# Shaping a minibinder against a rhodanese domain

The binder covers a glycine-rich loop, an adjoining helix with hydrophobic and charged side chains, and nearby polar patches on its target, a rhodanese domain-containing protein from the 50 kb inversion clade. All structures here are computed, and every verdict on binding is a prediction from a modelled interface, not a measurement.

Target sequence: MEGTEFHQDVVTVDVRAAKDLLGSAGYRYLDVRSVEEFNKSHVENAHNVPYMFITEAGRVKNPDFVAQVLAICKSEDHLVVACNSGGRSFRASVDLIDSGFKHIVNMGGGYSAWVDAGFAGNKPAEDLKTSCKFRP

Starting minibinder, 78 residues: EEERRKREMIEAARKLSPEEQLDAEDRALFEMAKRYQAAKSREEARKVMEWMMEQFPFVSREIVMEFYRVRLRYLASQ

Folding the sequences together gives this model.
């Protein structure tokens, strides 16, 4: 049951702050981009739960989003929520907070900014993953 | 002339693929979220909503109103 009594603002951090949270504060990376976007390139050890699906009829919100996140983590867990540019992850962050998640931060600028900052780095050692250049 | 510009933006957006529309919306919504986060009153939040509808007419009204209601809910809790 989503609680309307929970009136927290969405905390947005830049990619450097997000990297620090992931590295030393035990935050997990929740990638809310489509499966297609995720499979092309993603942050190492990220979990993917799409917030939106792309269909022949257009874009549709994932009706099971919160349930799918709860299948892989608890509402007490610390999550960096990210999409490609920050919009979907902001919406996803609101939905998670309204559902009782306590430790949500939205990564501003998204995966695009993460790559621009050089955190994806040079070529990864594992060649099974697909590299994806950011878009301007 | 601004009405012509808005109609042209909506028409151009309709020609984008669903993925391209999602990406364009993603960027527009993040710009809106930043402005809502700075809005400290109901009047400032309403101005952000109006600005968003002028600047990004291709973003659905329902989504813009969703962000507006979230900000109003937060402000009421302060």

Each variant is built on the current lead, the best design so far, and replaces it only by ranking better. Residues belong to the binder unless marked as the target's.

## Variant 1

Q: What does p.Asp26Pro + p.Arg71Asp do?

A: Predicted binding is far weaker. In the lead, Asp26 hydrogen-bonds to the backbone of target Ser85, Gly87 and Arg88, while Arg71 pairs with target Asp9. The variant cannot be placed reliably, so its contacts are unknown. Proline may distort helix 2, and Asp71 may repel the acid opposite.

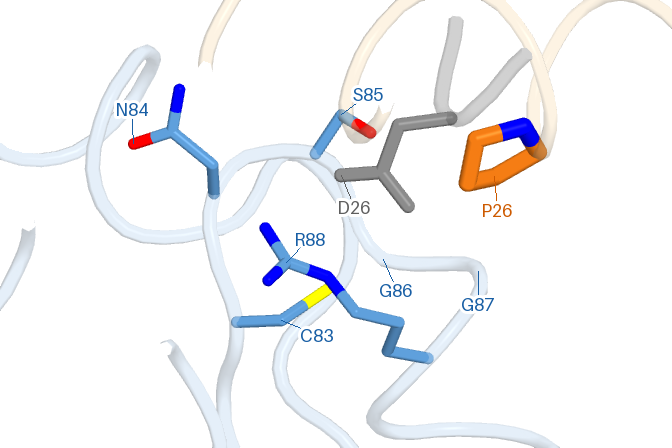
The p.Asp26Pro change, old side chain gray and new orange, is shown with target Cys83 through Arg88 in blue. Throughout, dashed lines are the polar contacts of just the one model drawn; only those that persist from model to model count as bonds in the text.

## Variant 2

Q: How does p.Phe30Tyr + p.Phe67Ser + p.Arg71Asn fare?

A: It ranks far worse. Tyr30 keeps target Gly86 and Gly108 but loses target Thr12. On helix 4, Phe67 rests against target Phe90 and Arg91, whereas Ser67 only grazes the arginine. The Arg71 salt bridge goes, and the binder shifts. Lost hydrophobic packing is a plausible cause, though no change is isolated.

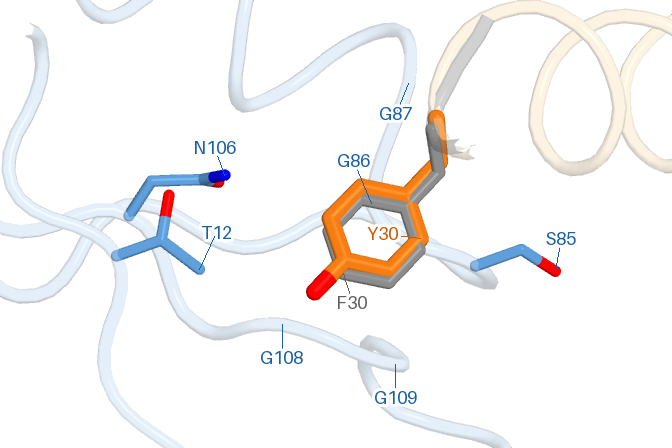
Target Thr12, Gly86 and Gly108 surround p.Phe30Tyr.

## Variant 3

Q: What follows from p.Phe30Asn + p.Arg73His?

A: The modelled interaction gets weaker. Asn30 hydrogen-bonds to the backbone of target Gly109 but gives up target Thr12 and Gly108. His73 meets target Phe6, replacing arginine's links to target His7 and Asp98. The new contacts apparently cannot repay those losses.

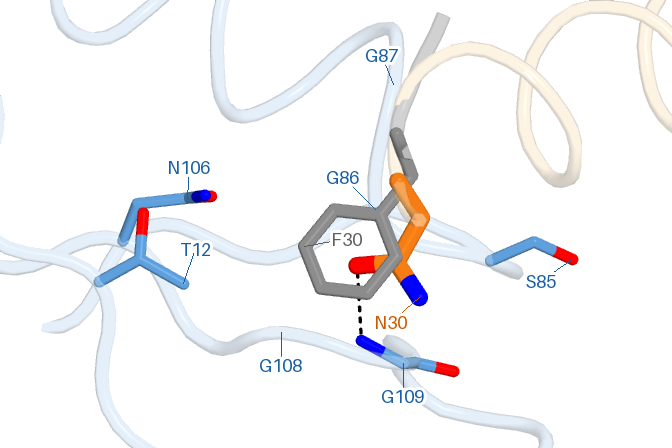
Here p.Phe30Asn appears with target Ser85, Gly86 and Gly109.

## Variant 4

Q: Where does p.Arg27Ile + p.Phe67Leu rank?

A: It ranks far better and becomes the current lead. Ile27 only brushes target Ser85, where arginine packs, and Leu67 retains target Phe90 and Arg91. Elsewhere, Asp23 gains target Asn84 and Asp26 gains target Cys83. The smaller side chains may let helix 2 settle against the loop, but their shares cannot be separated.

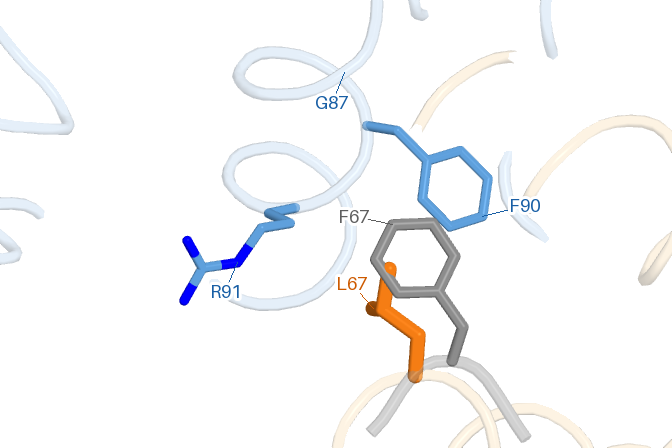
Target Gly87, Phe90 and Arg91 frame p.Phe67Leu.

## Variant 5

Q: What is the effect of p.Leu22Glu + p.Ala24Val?

A: The calculation disfavors it. Leu22 lies against target Ile54, Arg59 and Arg88. Glu22 forms a salt bridge with the last but loses the other two and approaches the negative target Glu37. Val24 finds no lasting partner. Repulsion and lost packing probably outweigh the new charge pair.

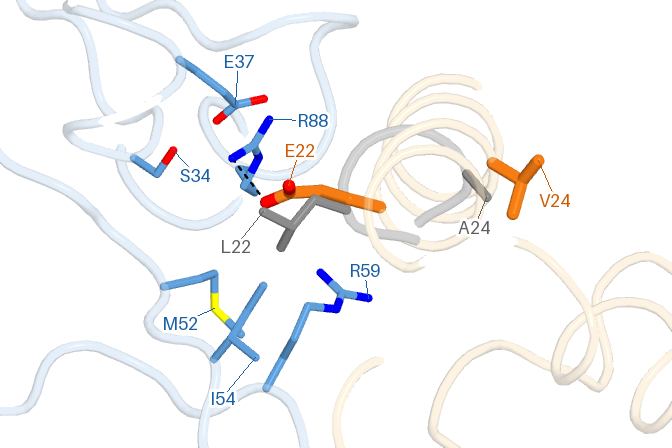
The view shows p.Leu22Glu + p.Ala24Val with target Glu37, Ile54, Arg59 and Arg88.

## Variant 6

Q: How does p.Ala24Val + p.Phe56Tyr compare?

A: It ranks about the same, so the lead stays. Neither original residue holds a steady contact. Val24 now meets target Thr130 and Phe134, while Tyr56, in a loop, skims target Phe134 and Pro136. These peripheral contacts seem to add little.

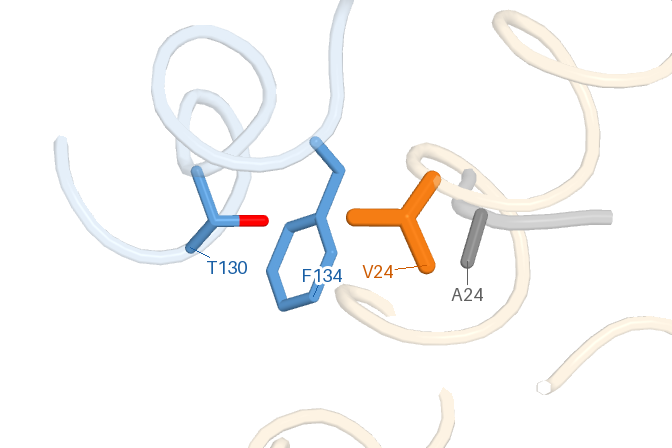
Target Thr130 and Phe134 accompany p.Ala24Val.

## Variant 7

Q: What happens with p.Ala12Glu + p.Glu19Leu?

A: Predicted binding is essentially unchanged. Glu12, on helix 1, brushes target Lys133 and Phe134, where alanine has no steady contact. Leu19 exchanges a salt bridge to target Lys40 for packing against target Glu36 and Ile54, possibly an even trade.

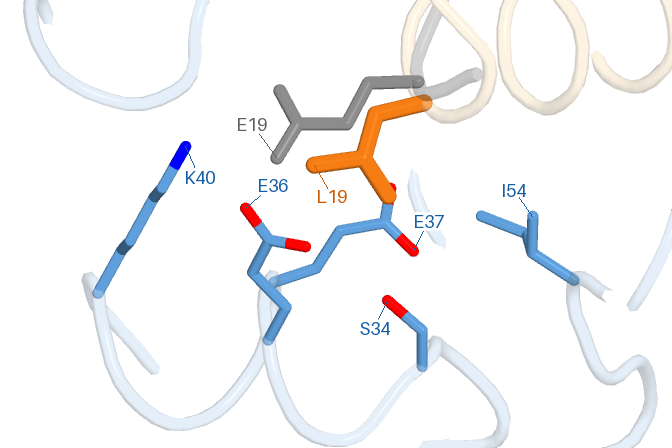
Here p.Glu19Leu sits among target Glu36, Glu37, Lys40 and Ile54.

## Variant 8

Q: And p.Glu19Leu + p.Ile27Met?

A: It performs much like the current lead in silico. Leu19 again swaps target Lys40 for target Ile54. The longer Met27 lies against target Ser85, Cys132 and Arg135, but Asp26 loses its hydrogen bond to target Ser85. Gains and losses may cancel.

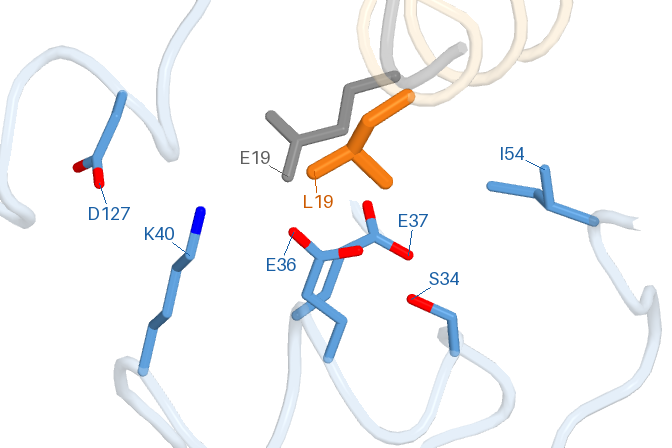
Target Glu37, Lys40 and Ile54 are drawn around p.Glu19Leu.

## Variant 9

Q: What does p.Leu22Glu + p.Ile27Met bring?

A: It underperforms in silico. Glu22 again pairs with target Arg88, loses target Ile54 and nears target Glu37. Met27, like isoleucine, only grazes target Ser85. Two setbacks with different companion changes point to glutamate at position 22 as the likely cause.

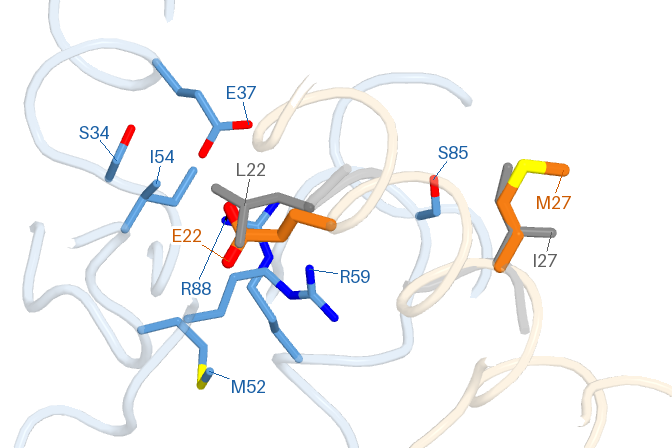
Shown is p.Leu22Glu + p.Ile27Met with target Glu37, Ile54, Ser85 and Arg88.

## Variant 10

Q: How does p.Ala13Phe + p.Phe56Tyr fare?

A: The modelled interaction gets stronger, and both changes enter the current lead. Unlike alanine, Phe13 reaches from helix 1 to target Arg59 and Phe134. Tyr56 hardly meets target Phe134, while Asp23 gains a salt bridge to target Arg135. Since Tyr56 brings no evident gain in variant 6, Phe13 is the likelier contributor, its ring suiting both arginine and aromatic neighbors.

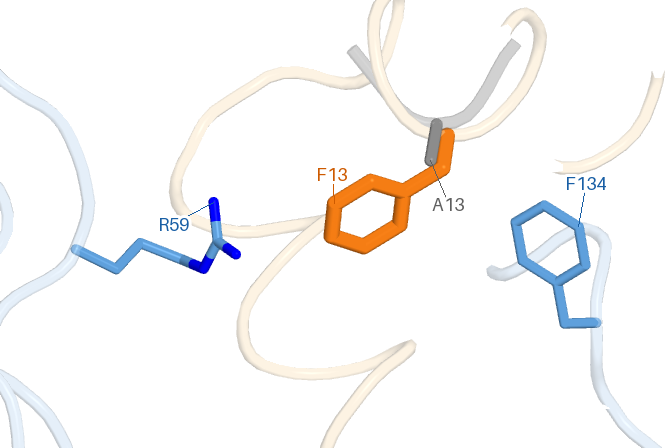
Target Arg59 and Phe134 appear beside p.Ala13Phe.

## Variant 11

Q: What follows from p.Gln37Tyr + p.Arg73His?

A: Predicted binding is weaker. Tyr37 keeps glutamine's hydrogen bond to the backbone of target Val10 and adds one to target Thr12, but leaves target Phe90. His73 loses the salt bridge to target Asp98 and merely skims target Phe6. Both His73 variants fall behind, suggesting that this bridge matters, although neither isolates it.

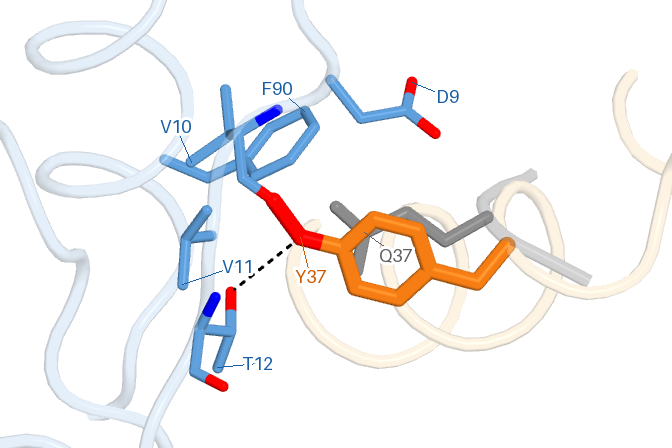
Here p.Gln37Tyr is seen with target Asp9, Val10, Thr12 and Phe90.

## Variant 12

Q: Where does p.Ala33Gly + p.Glu66Asp rank?

A: It ranks worse. Gly33 retains little of alanine's contact with target Phe90, and Leu67 loses that ring too. Asp66, shorter than glutamate, no longer pairs with target Arg91. Reduced reach at either site could be responsible, as could glycine's tendency to loosen helices.

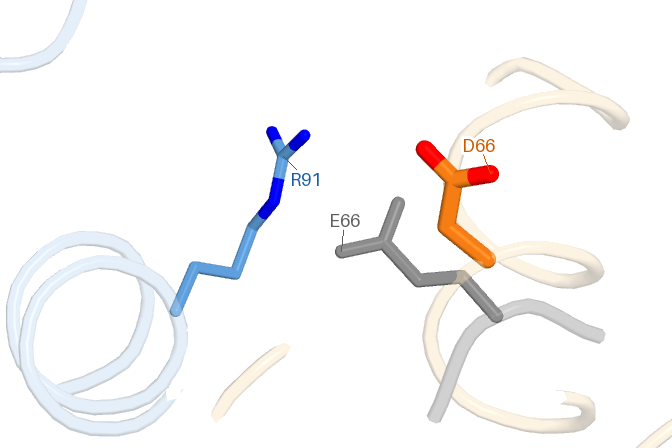
Target Arg91 is drawn with p.Glu66Asp.

## Variant 13

Q: What does p.Met9Leu + p.Arg71Thr do?

A: The modelled interaction holds about level. Leu9 drops methionine's contact with target Phe134, and Thr71 gives up the salt bridge to target Asp9. Both contacts appear dispensable here, so a salt bridge in a model need not be an important one.

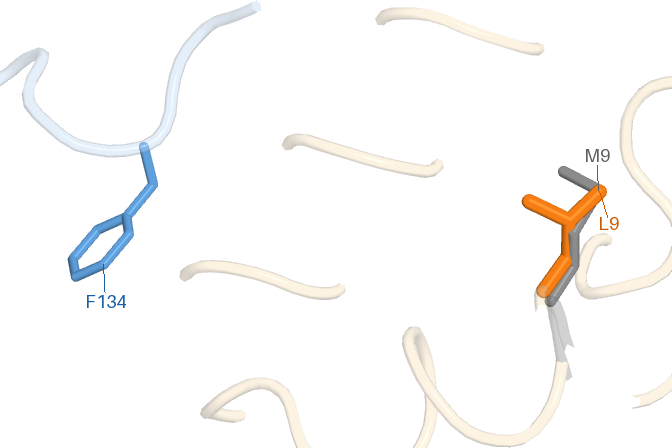
The view pairs p.Met9Leu with target Phe134.

## Variant 14

Q: How does p.Gln21Arg + p.Tyr74Met compare?

A: It is disfavored by the calculation. Gln21 hydrogen-bonds to target Arg59, whereas Arg21 sets a positive charge beside it. Met74 preserves tyrosine's contacts with target His7, Gln8 and Asp9, making position 21 the likelier culprit.

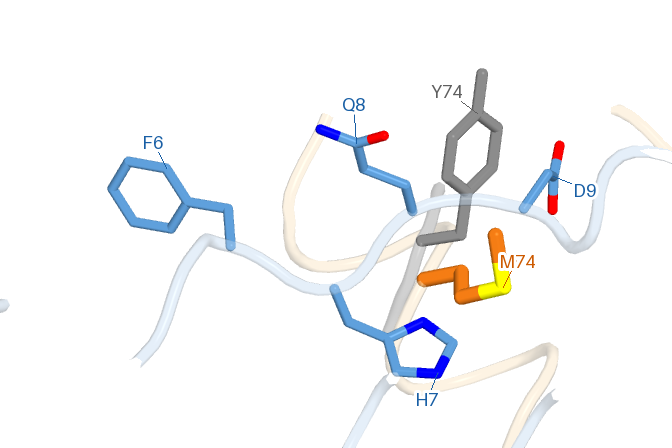
Target Phe6 through Asp9 are shown alongside p.Tyr74Met.

## Variant 15

Q: What happens with p.Asp23Gln + p.Ala33Val + p.Tyr36Gln?

A: It outperforms the current lead in silico and replaces it. Gln23 gains a hydrogen bond to target Glu37, giving up aspartate's hydrogen bonds to target Asn84 and Ser85 and its bridge to target Arg135. Val33 keeps target Phe90, and position 36 has no steady partner before or after. A neutral amide near an acid, or more hydrophobic bulk against the ring, might explain the gain.

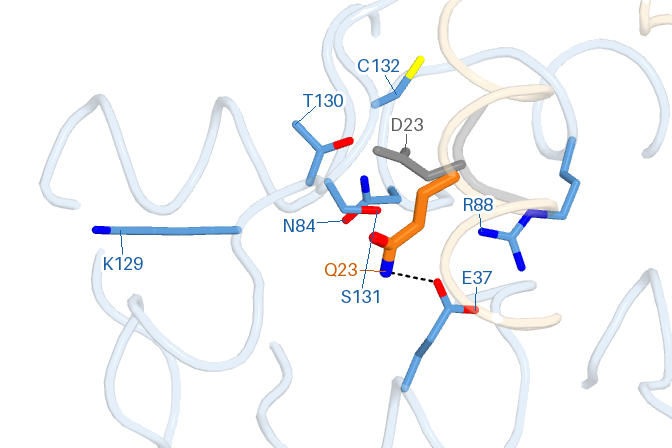
Here p.Asp23Gln appears with target Glu37, Asn84 and Arg88.

## Variant 16

Q: What is the effect of p.Ile27Arg + p.Leu29Tyr + p.Phe30Asp?

A: Predicted binding is far weaker. Arg27 restores fuller contact with target Ser85, and Tyr29, like leucine, only brushes target Gly87. Asp30 meets target Ser85 and Gly86 but loses target Thr12 and Gly108. Putting a charge in the ring's place is probably costly, though undoing Ile27 may contribute.

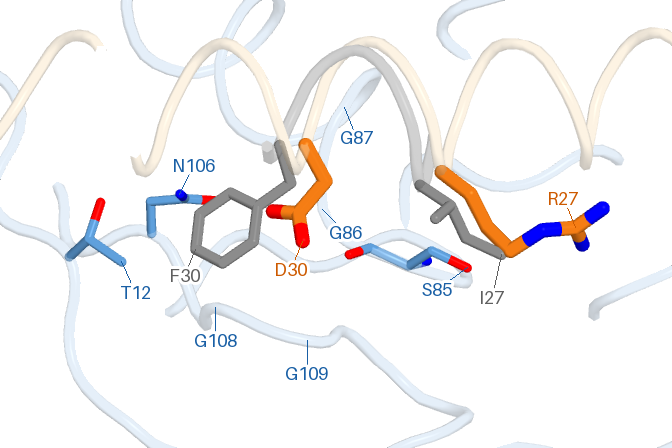
Target Thr12, Ser85, Gly86 and Gly108 accompany p.Ile27Arg + p.Phe30Asp.

## The final design

Variant 15 is the overall best and ranks far better than the start, with a confidently predicted interface. It carries p.Ala13Phe + p.Asp23Gln + p.Arg27Ile + p.Ala33Val + p.Tyr36Gln + p.Phe67Leu.

Final sequence: EEERRKREMIEAFRKLSPEEQLQAEDIALFEMVKRQQAAKSREEARKVMEWMMEQYPFVSREIVMELYRVRLRYLASQ

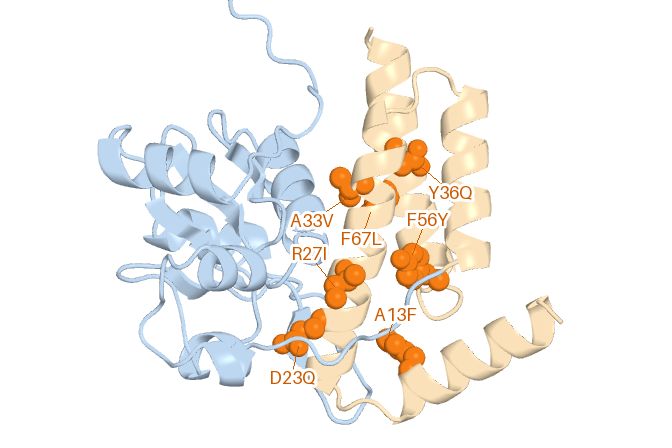
The whole final complex shows the target in pale blue, the binder in pale orange and side chains that differ from the start as orange spheres.

## What this target wants

Because changes always come in groups, preferences at single positions are inferences. On helix 2, the predictions favor Asp26 against the target's loop backbone and Arg88, flanked by hydrophobic Leu22 near target Ile54 and Phe30 over target Gly86 and Gly108. Neutral amides at 21 and 23 suit target Arg59 and Glu37, respectively, and position 27 accepts isoleucine or methionine.

They also favor aliphatic Val33 and Leu67 around target Phe90, an aromatic ring at 13 beside target Arg59, and long charged side chains, Glu66 and Arg73, that reach target Arg91 and Asp98.

The calculations argue against proline at 26, an acid at 22, a positive charge at 21, polar replacements at 30, glycine at 33, serine at 67, and shorter side chains at 66 or 73.